Student: The target is serine--tRNA ligase from Spirochaetota.

Target sequence: MTFSEKIKNIVNTGLDTSKDILAKAGEKAQQWGEMGVLKVEIVQLRSQAEKMTARLGAEVYEVLVEKGQKTVSRETPAVREILEKISELEKSVQEKEAQFRKLGGKEEDLNKA

Starting binder: SDNLSFGEKSRIVRRALRDFKPIIPELKAADKAGASEDASIKILISGLKGFHPAALKAFFGFTDDDIEELRAAN

Structure prediction before any mutation:
């Protein structure tokens, strides 16, 4: 549609078009607001998961190198506790990522400021 | 659009909702008074000239070209 045609349609369809425009714009504003909240939550949870993964690495290094043990397992108490926390964070991230995608959000939106 | 957060987009559209509402009764009054299509078009264009591009895209599906034509209109 041309600009002139778009303007004429708005003028000529009157009140019904205006109500639809207001409703659609309100829905979009709410959708963008929800996406903003989800982005902040996802970024924060990803950061927490990264920190916990770094702690896991430090724990594994301690067990294998500093203590000289030959193996580490998920039953090692400190490792088990950290793995449980990472699992909970990843589950939360996945749930919020799904909500973000349902609203039309993309991965690239999460990697920008 | 470029460098706008989702929160900024949400606020821009909410402001445009507020600013668009008065245009509706102005168009209705013009129609009731028997205004020409051209007169009603001028009312709408005048009311929309202050809108942010993100709101124009969200409300009306305007392209960048449409926004340029709006800025140039009388």

All structures and binding outcomes here are computed predictions, not measurements.

What does the binder mutation L17->I do in the first round?

Tutor: The modelled interface improves. In helix 1, leucine touches target L22 and A25, while isoleucine keeps only A25, so the contacts don't explain the gain. I17 enters the parent sequence, on which the next round builds.

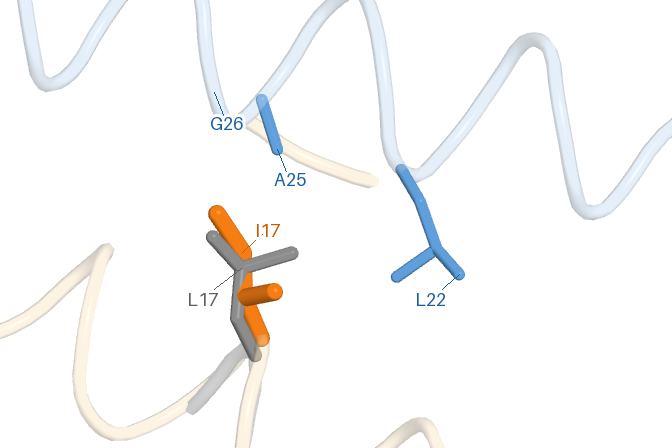
L17->I beside target L22, A25 and G26, with the old side chain gray, the new one orange and target residues blue. The close-ups each come from a single predicted structure, whose polar contacts are dashed; a bond that most other predictions lack is treated as absent in the text.

Student: What about S40->L with F59->M?

Tutor: The pair is predicted to improve binding, and both are kept. In helix 2, serine only grazes target V11, whereas leucine rests against it. In helix 3, methionine retains phenylalanine's contact with target A25 but loses I21. Matching leucine to a nonpolar valine may be the benefit, though neither mutation is tested alone.

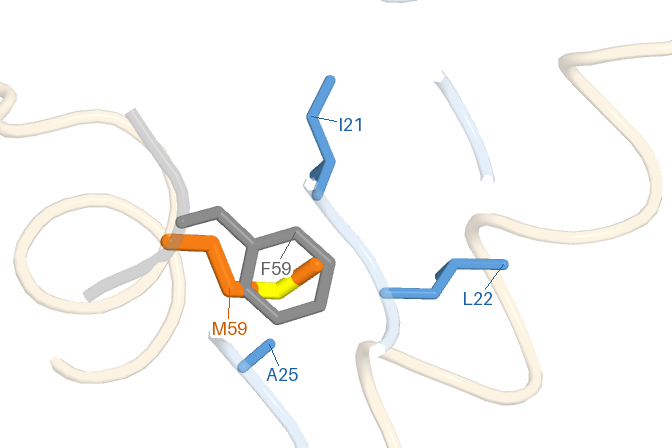
F59->M with target I21, L22 and A25.

Student: And R14->F with T63->Y?

Tutor: Predicted binding is about the same, so the parent sequence stays. In helix 1, phenylalanine still meets target A29 and trades arginine's hydrogen bond to Q30 for simple contact. Loop position 63 hardly reaches target K6 with either side chain.

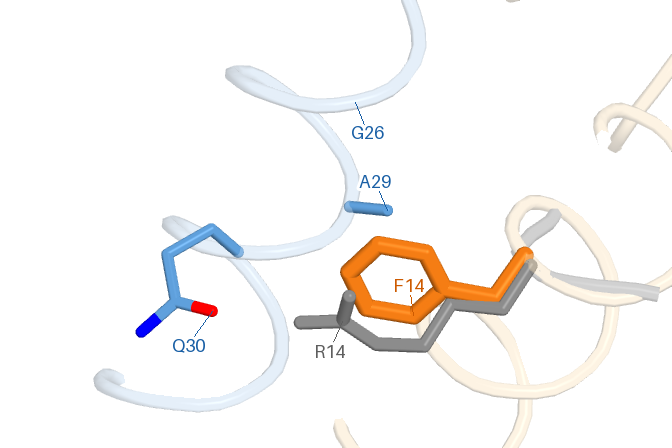
R14->F with target G26, A29 and Q30.

Student: How do S10->A and D31->K fare?

Tutor: They are expected to make little difference, and neither is kept. Both lie in helix 1. Alanine stays against target A29 and W32 without serine's hydrogen bond to the A29 backbone, suggesting that bond is dispensable. Position 31 goes from brushing target L15 to brushing V11 and N12.

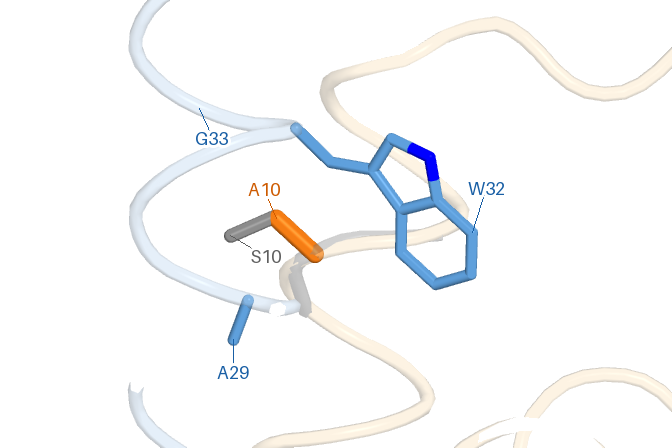
S10->A with target A29, W32 and G33.

Student: What happens with L44->K?

Tutor: The modelled interface deteriorates, so L44 stays. This helix 2 leucine nestles among target I7, I10 and V11. Lysine keeps only V11 of those, hydrogen bonding to its backbone and that of T13. Binder L40 and I41 also lose contacts, although L27 and I45 gain some. A charge probably suits this hydrophobic patch poorly.

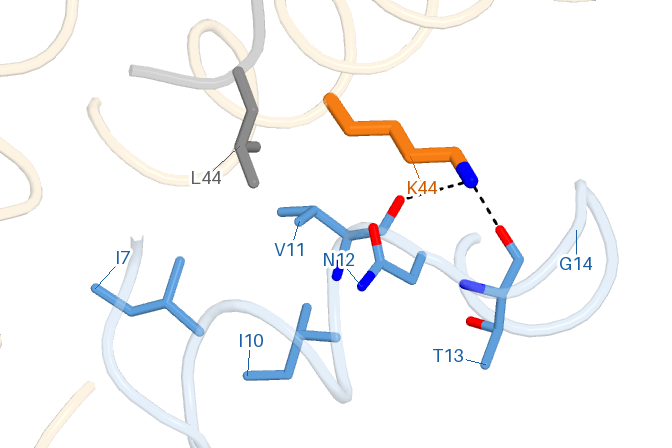
L44->K with target I7, I10, V11 and T13.

Student: And K9->W?

Tutor: It is predicted to impair binding severely and is dropped. In helix 1, lysine lies against target W32, and tryptophan adds G33. However, binder F6 loses target W32, M35 and F100, while picking up V37. The bulky ring may displace its neighbor from a more valuable site.

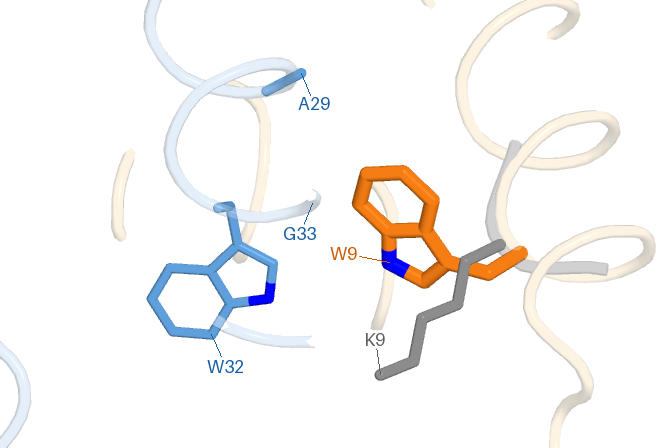
K9->W with target A29, W32 and G33, the old binder overlaid on the new pose.

Student: What about K9->I together with L44->I?

Tutor: These are expected to hurt, and the parent sequence stands. Position 9 still meets target W32, and position 44 still meets I7, I10 and V11. Elsewhere, binder S10 and I24 lose contacts while F20 and L27 gain some. Isoleucine's branching may alter the fit, but the contacts single out neither mutation.

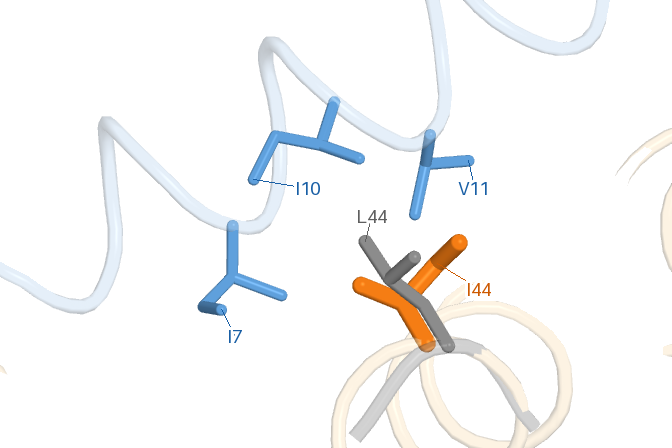
L44->I with target I7, I10 and V11.

Student: How does S10->I with M59->W turn out?

Tutor: The modelled interface deteriorates sharply, so both are discarded. Isoleucine keeps target W32 but loses A29, including the hydrogen bond. Tryptophan extends from target A25 to I21 and L22 and bonds to the I21 backbone, while binder V13 loses target A29. Extra bulk at either position could be shifting helix 1.

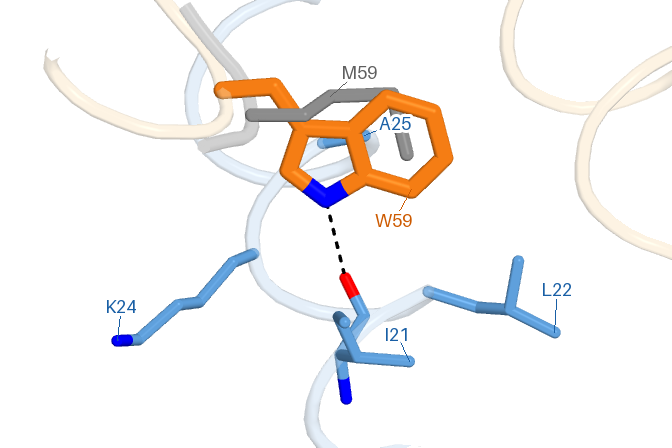
M59->W with target I21, L22, K24 and A25.

Student: And A54->V with A58->V?

Tutor: Together they are expected to help, and both join the parent sequence. In helix 3, position 54 gains a steady contact with target W32, and position 58 spreads from W32 to A25 and K28, although binder M59 loses target A25. Slightly larger nonpolar side chains plausibly fill space beside the tryptophan ring.

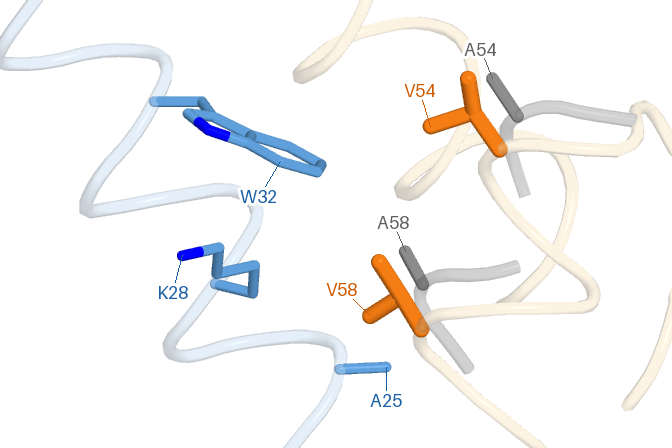
A54->V and A58->V with target A25, K28 and W32.

Student: What comes of V13->L with R14->F?

Tutor: The modelled interface holds about level, and neither is adopted. In helix 1, leucine adds target K28 to valine's A25, A29 and W32. Phenylalanine keeps target A29 but gives up the hydrogen bond to Q30. These effects may cancel, or each may be small.

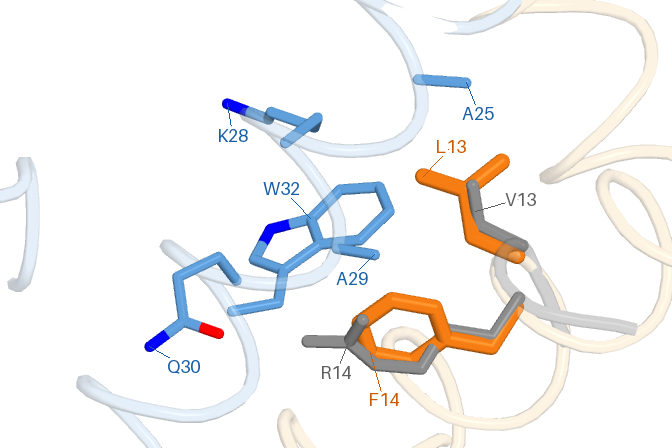
V13->L and R14->F with target A25, K28, A29, Q30 and W32.

Student: What about I41->F and D66->L?

Tutor: This pair is predicted to impair binding and is set aside. In helix 2, position 41 moves from target I7 and K8 to F3, S4 and I7. In helix 4, leucine touches target F3 and K6 but cannot form aspartate's salt bridge with K6. Losing that charge pair is a plausible cause, though the ring could also contribute.

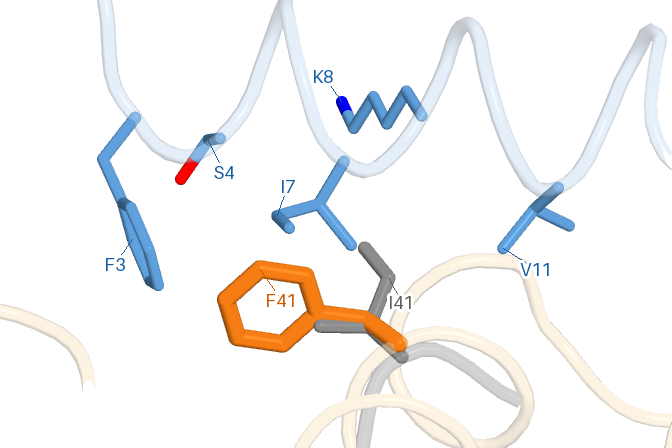
I41->F with target F3, S4, I7, K8 and V11.

Student: And E37->R?

Tutor: Predicted binding barely moves, so E37 remains. This helix 2 glutamate only skims target K8 and N12, while arginine hydrogen bonds to N12. Such a bond may add little when water competes for both partners.

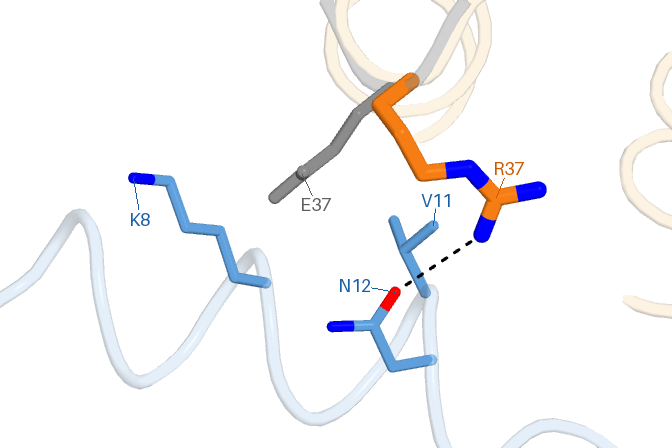
E37->R with target K8, V11 and N12.

Student: How do V13->W and L44->H do?

Tutor: They are expected to hurt badly, and neither is kept. Tryptophan gains target K28 but loses W32, and histidine loses target I7. Binder S10 and R14 also lose contact with target A29, and R14 its bond to Q30. Crowding at position 13, polarity at 44, or both could be responsible.

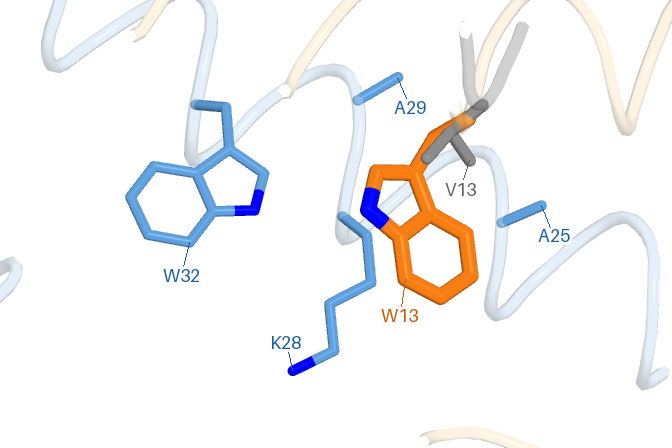
V13->W with target A25, K28, A29 and W32.

Student: What about F60->I with E69->I?

Tutor: The modelled interface is about as good as before, leaving the parent sequence unchanged. Position 60 in helix 3 still touches target I10 and I21, and position 69 in helix 4 still touches F3. Isoleucine apparently supplies enough nonpolar surface in both places.

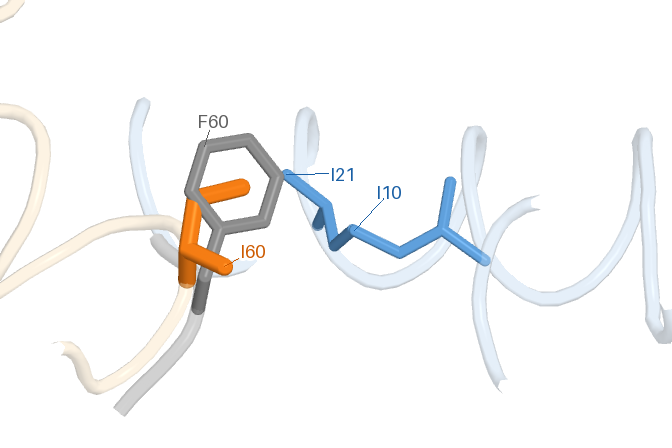
F60->I with target I10 and I21.

Student: And I41->Y alone?

Tutor: It is expected to be roughly neutral and is not carried forward. Tyrosine keeps target I7 and K8 and adds V11. A ring can therefore fit here, which points tentatively to D66->L as the trouble in the earlier pair.

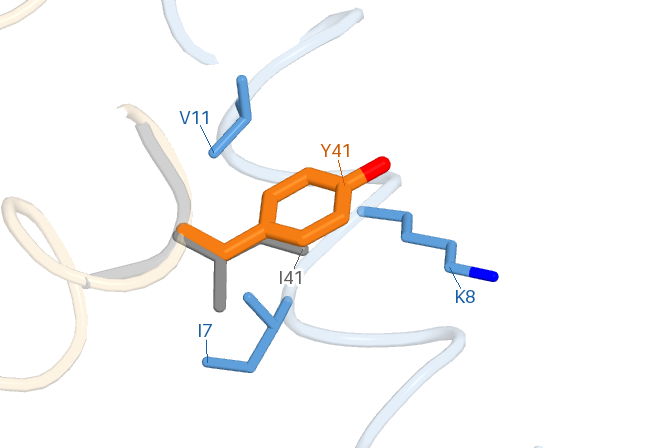
I41->Y with target I7, K8 and V11.

Student: What do F6->D and T63->N do?

Tutor: The modelled interface deteriorates, so both are dropped. In helix 1, phenylalanine spans target W32, M35, F100 and D109, while aspartate reaches only the first two. Position 63 remains at the fringe of target K6. The likelier cause is replacing a large ring with a short acid near nonpolar residues and another acid.

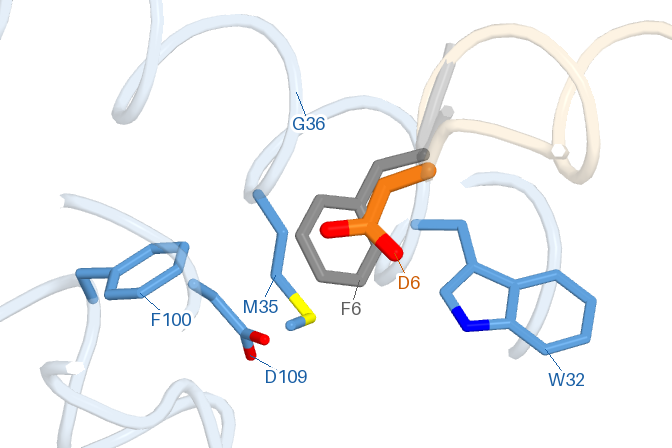
F6->D with target W32, M35, F100 and D109.

Student: And F51->M?

Tutor: Predicted binding is essentially unchanged, and F51 stays. Neither side chain at this loop position makes steady contact with the target, although binder M59 regains target A25.

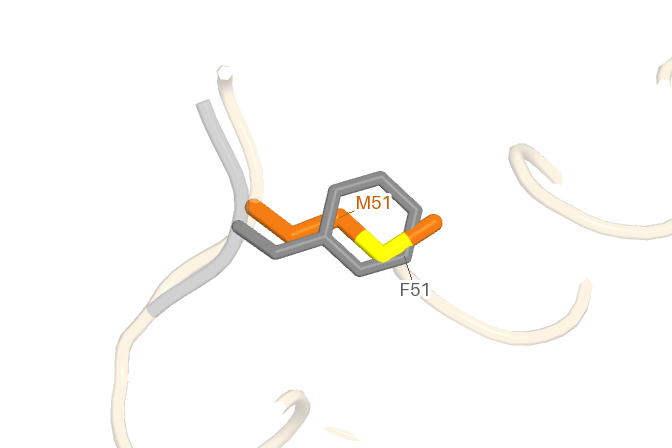
F51->M, with no target residue close enough to be drawn.

Student: Which design comes out best overall?

Tutor: The one carrying L17->I, S40->L, F59->M, A54->V and A58->V. It is predicted to bind far better than the start, and its interface is modelled with confidence.

Final binder: SDNLSFGEKSRIVRRAIRDFKPIIPELKAADKAGASEDALIKILISGLKGFHPVALKVMFGFTDDDIEELRAAN

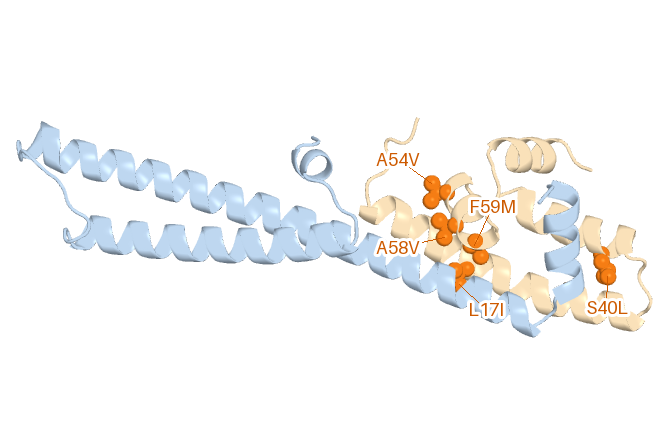
The whole final complex, with the target pale blue, the binder pale orange and side chains that differ from the start as orange spheres.

Student: So what does this target want from a binder?

Tutor: The predictions favor nonpolar side chains of fitting size along its helices. Around target W32 and A25, that means a ring at binder position 6, lysine at 9, a small residue at 10, valine or leucine at 13, isoleucine at 17, and valines at 54 and 58. Against target I7, I10, V11 and I21, they favor leucine at binder position 44, the L40 and M59 pair, and hydrophobic side chains at 41 and 60, where shape is more flexible. Near target F3 and K6, they favor keeping binder D66 for its salt bridge, with F62 and L70 covering the target ring.

They disfavor a charge at binder position 44 and tryptophan at 9. Judging from paired mutations only, they also disfavor an acid at 6 and tryptophan at 13 or 59. An added contact is not enough, since several variants that gain contacts cost their neighbors others and are predicted to bind worse.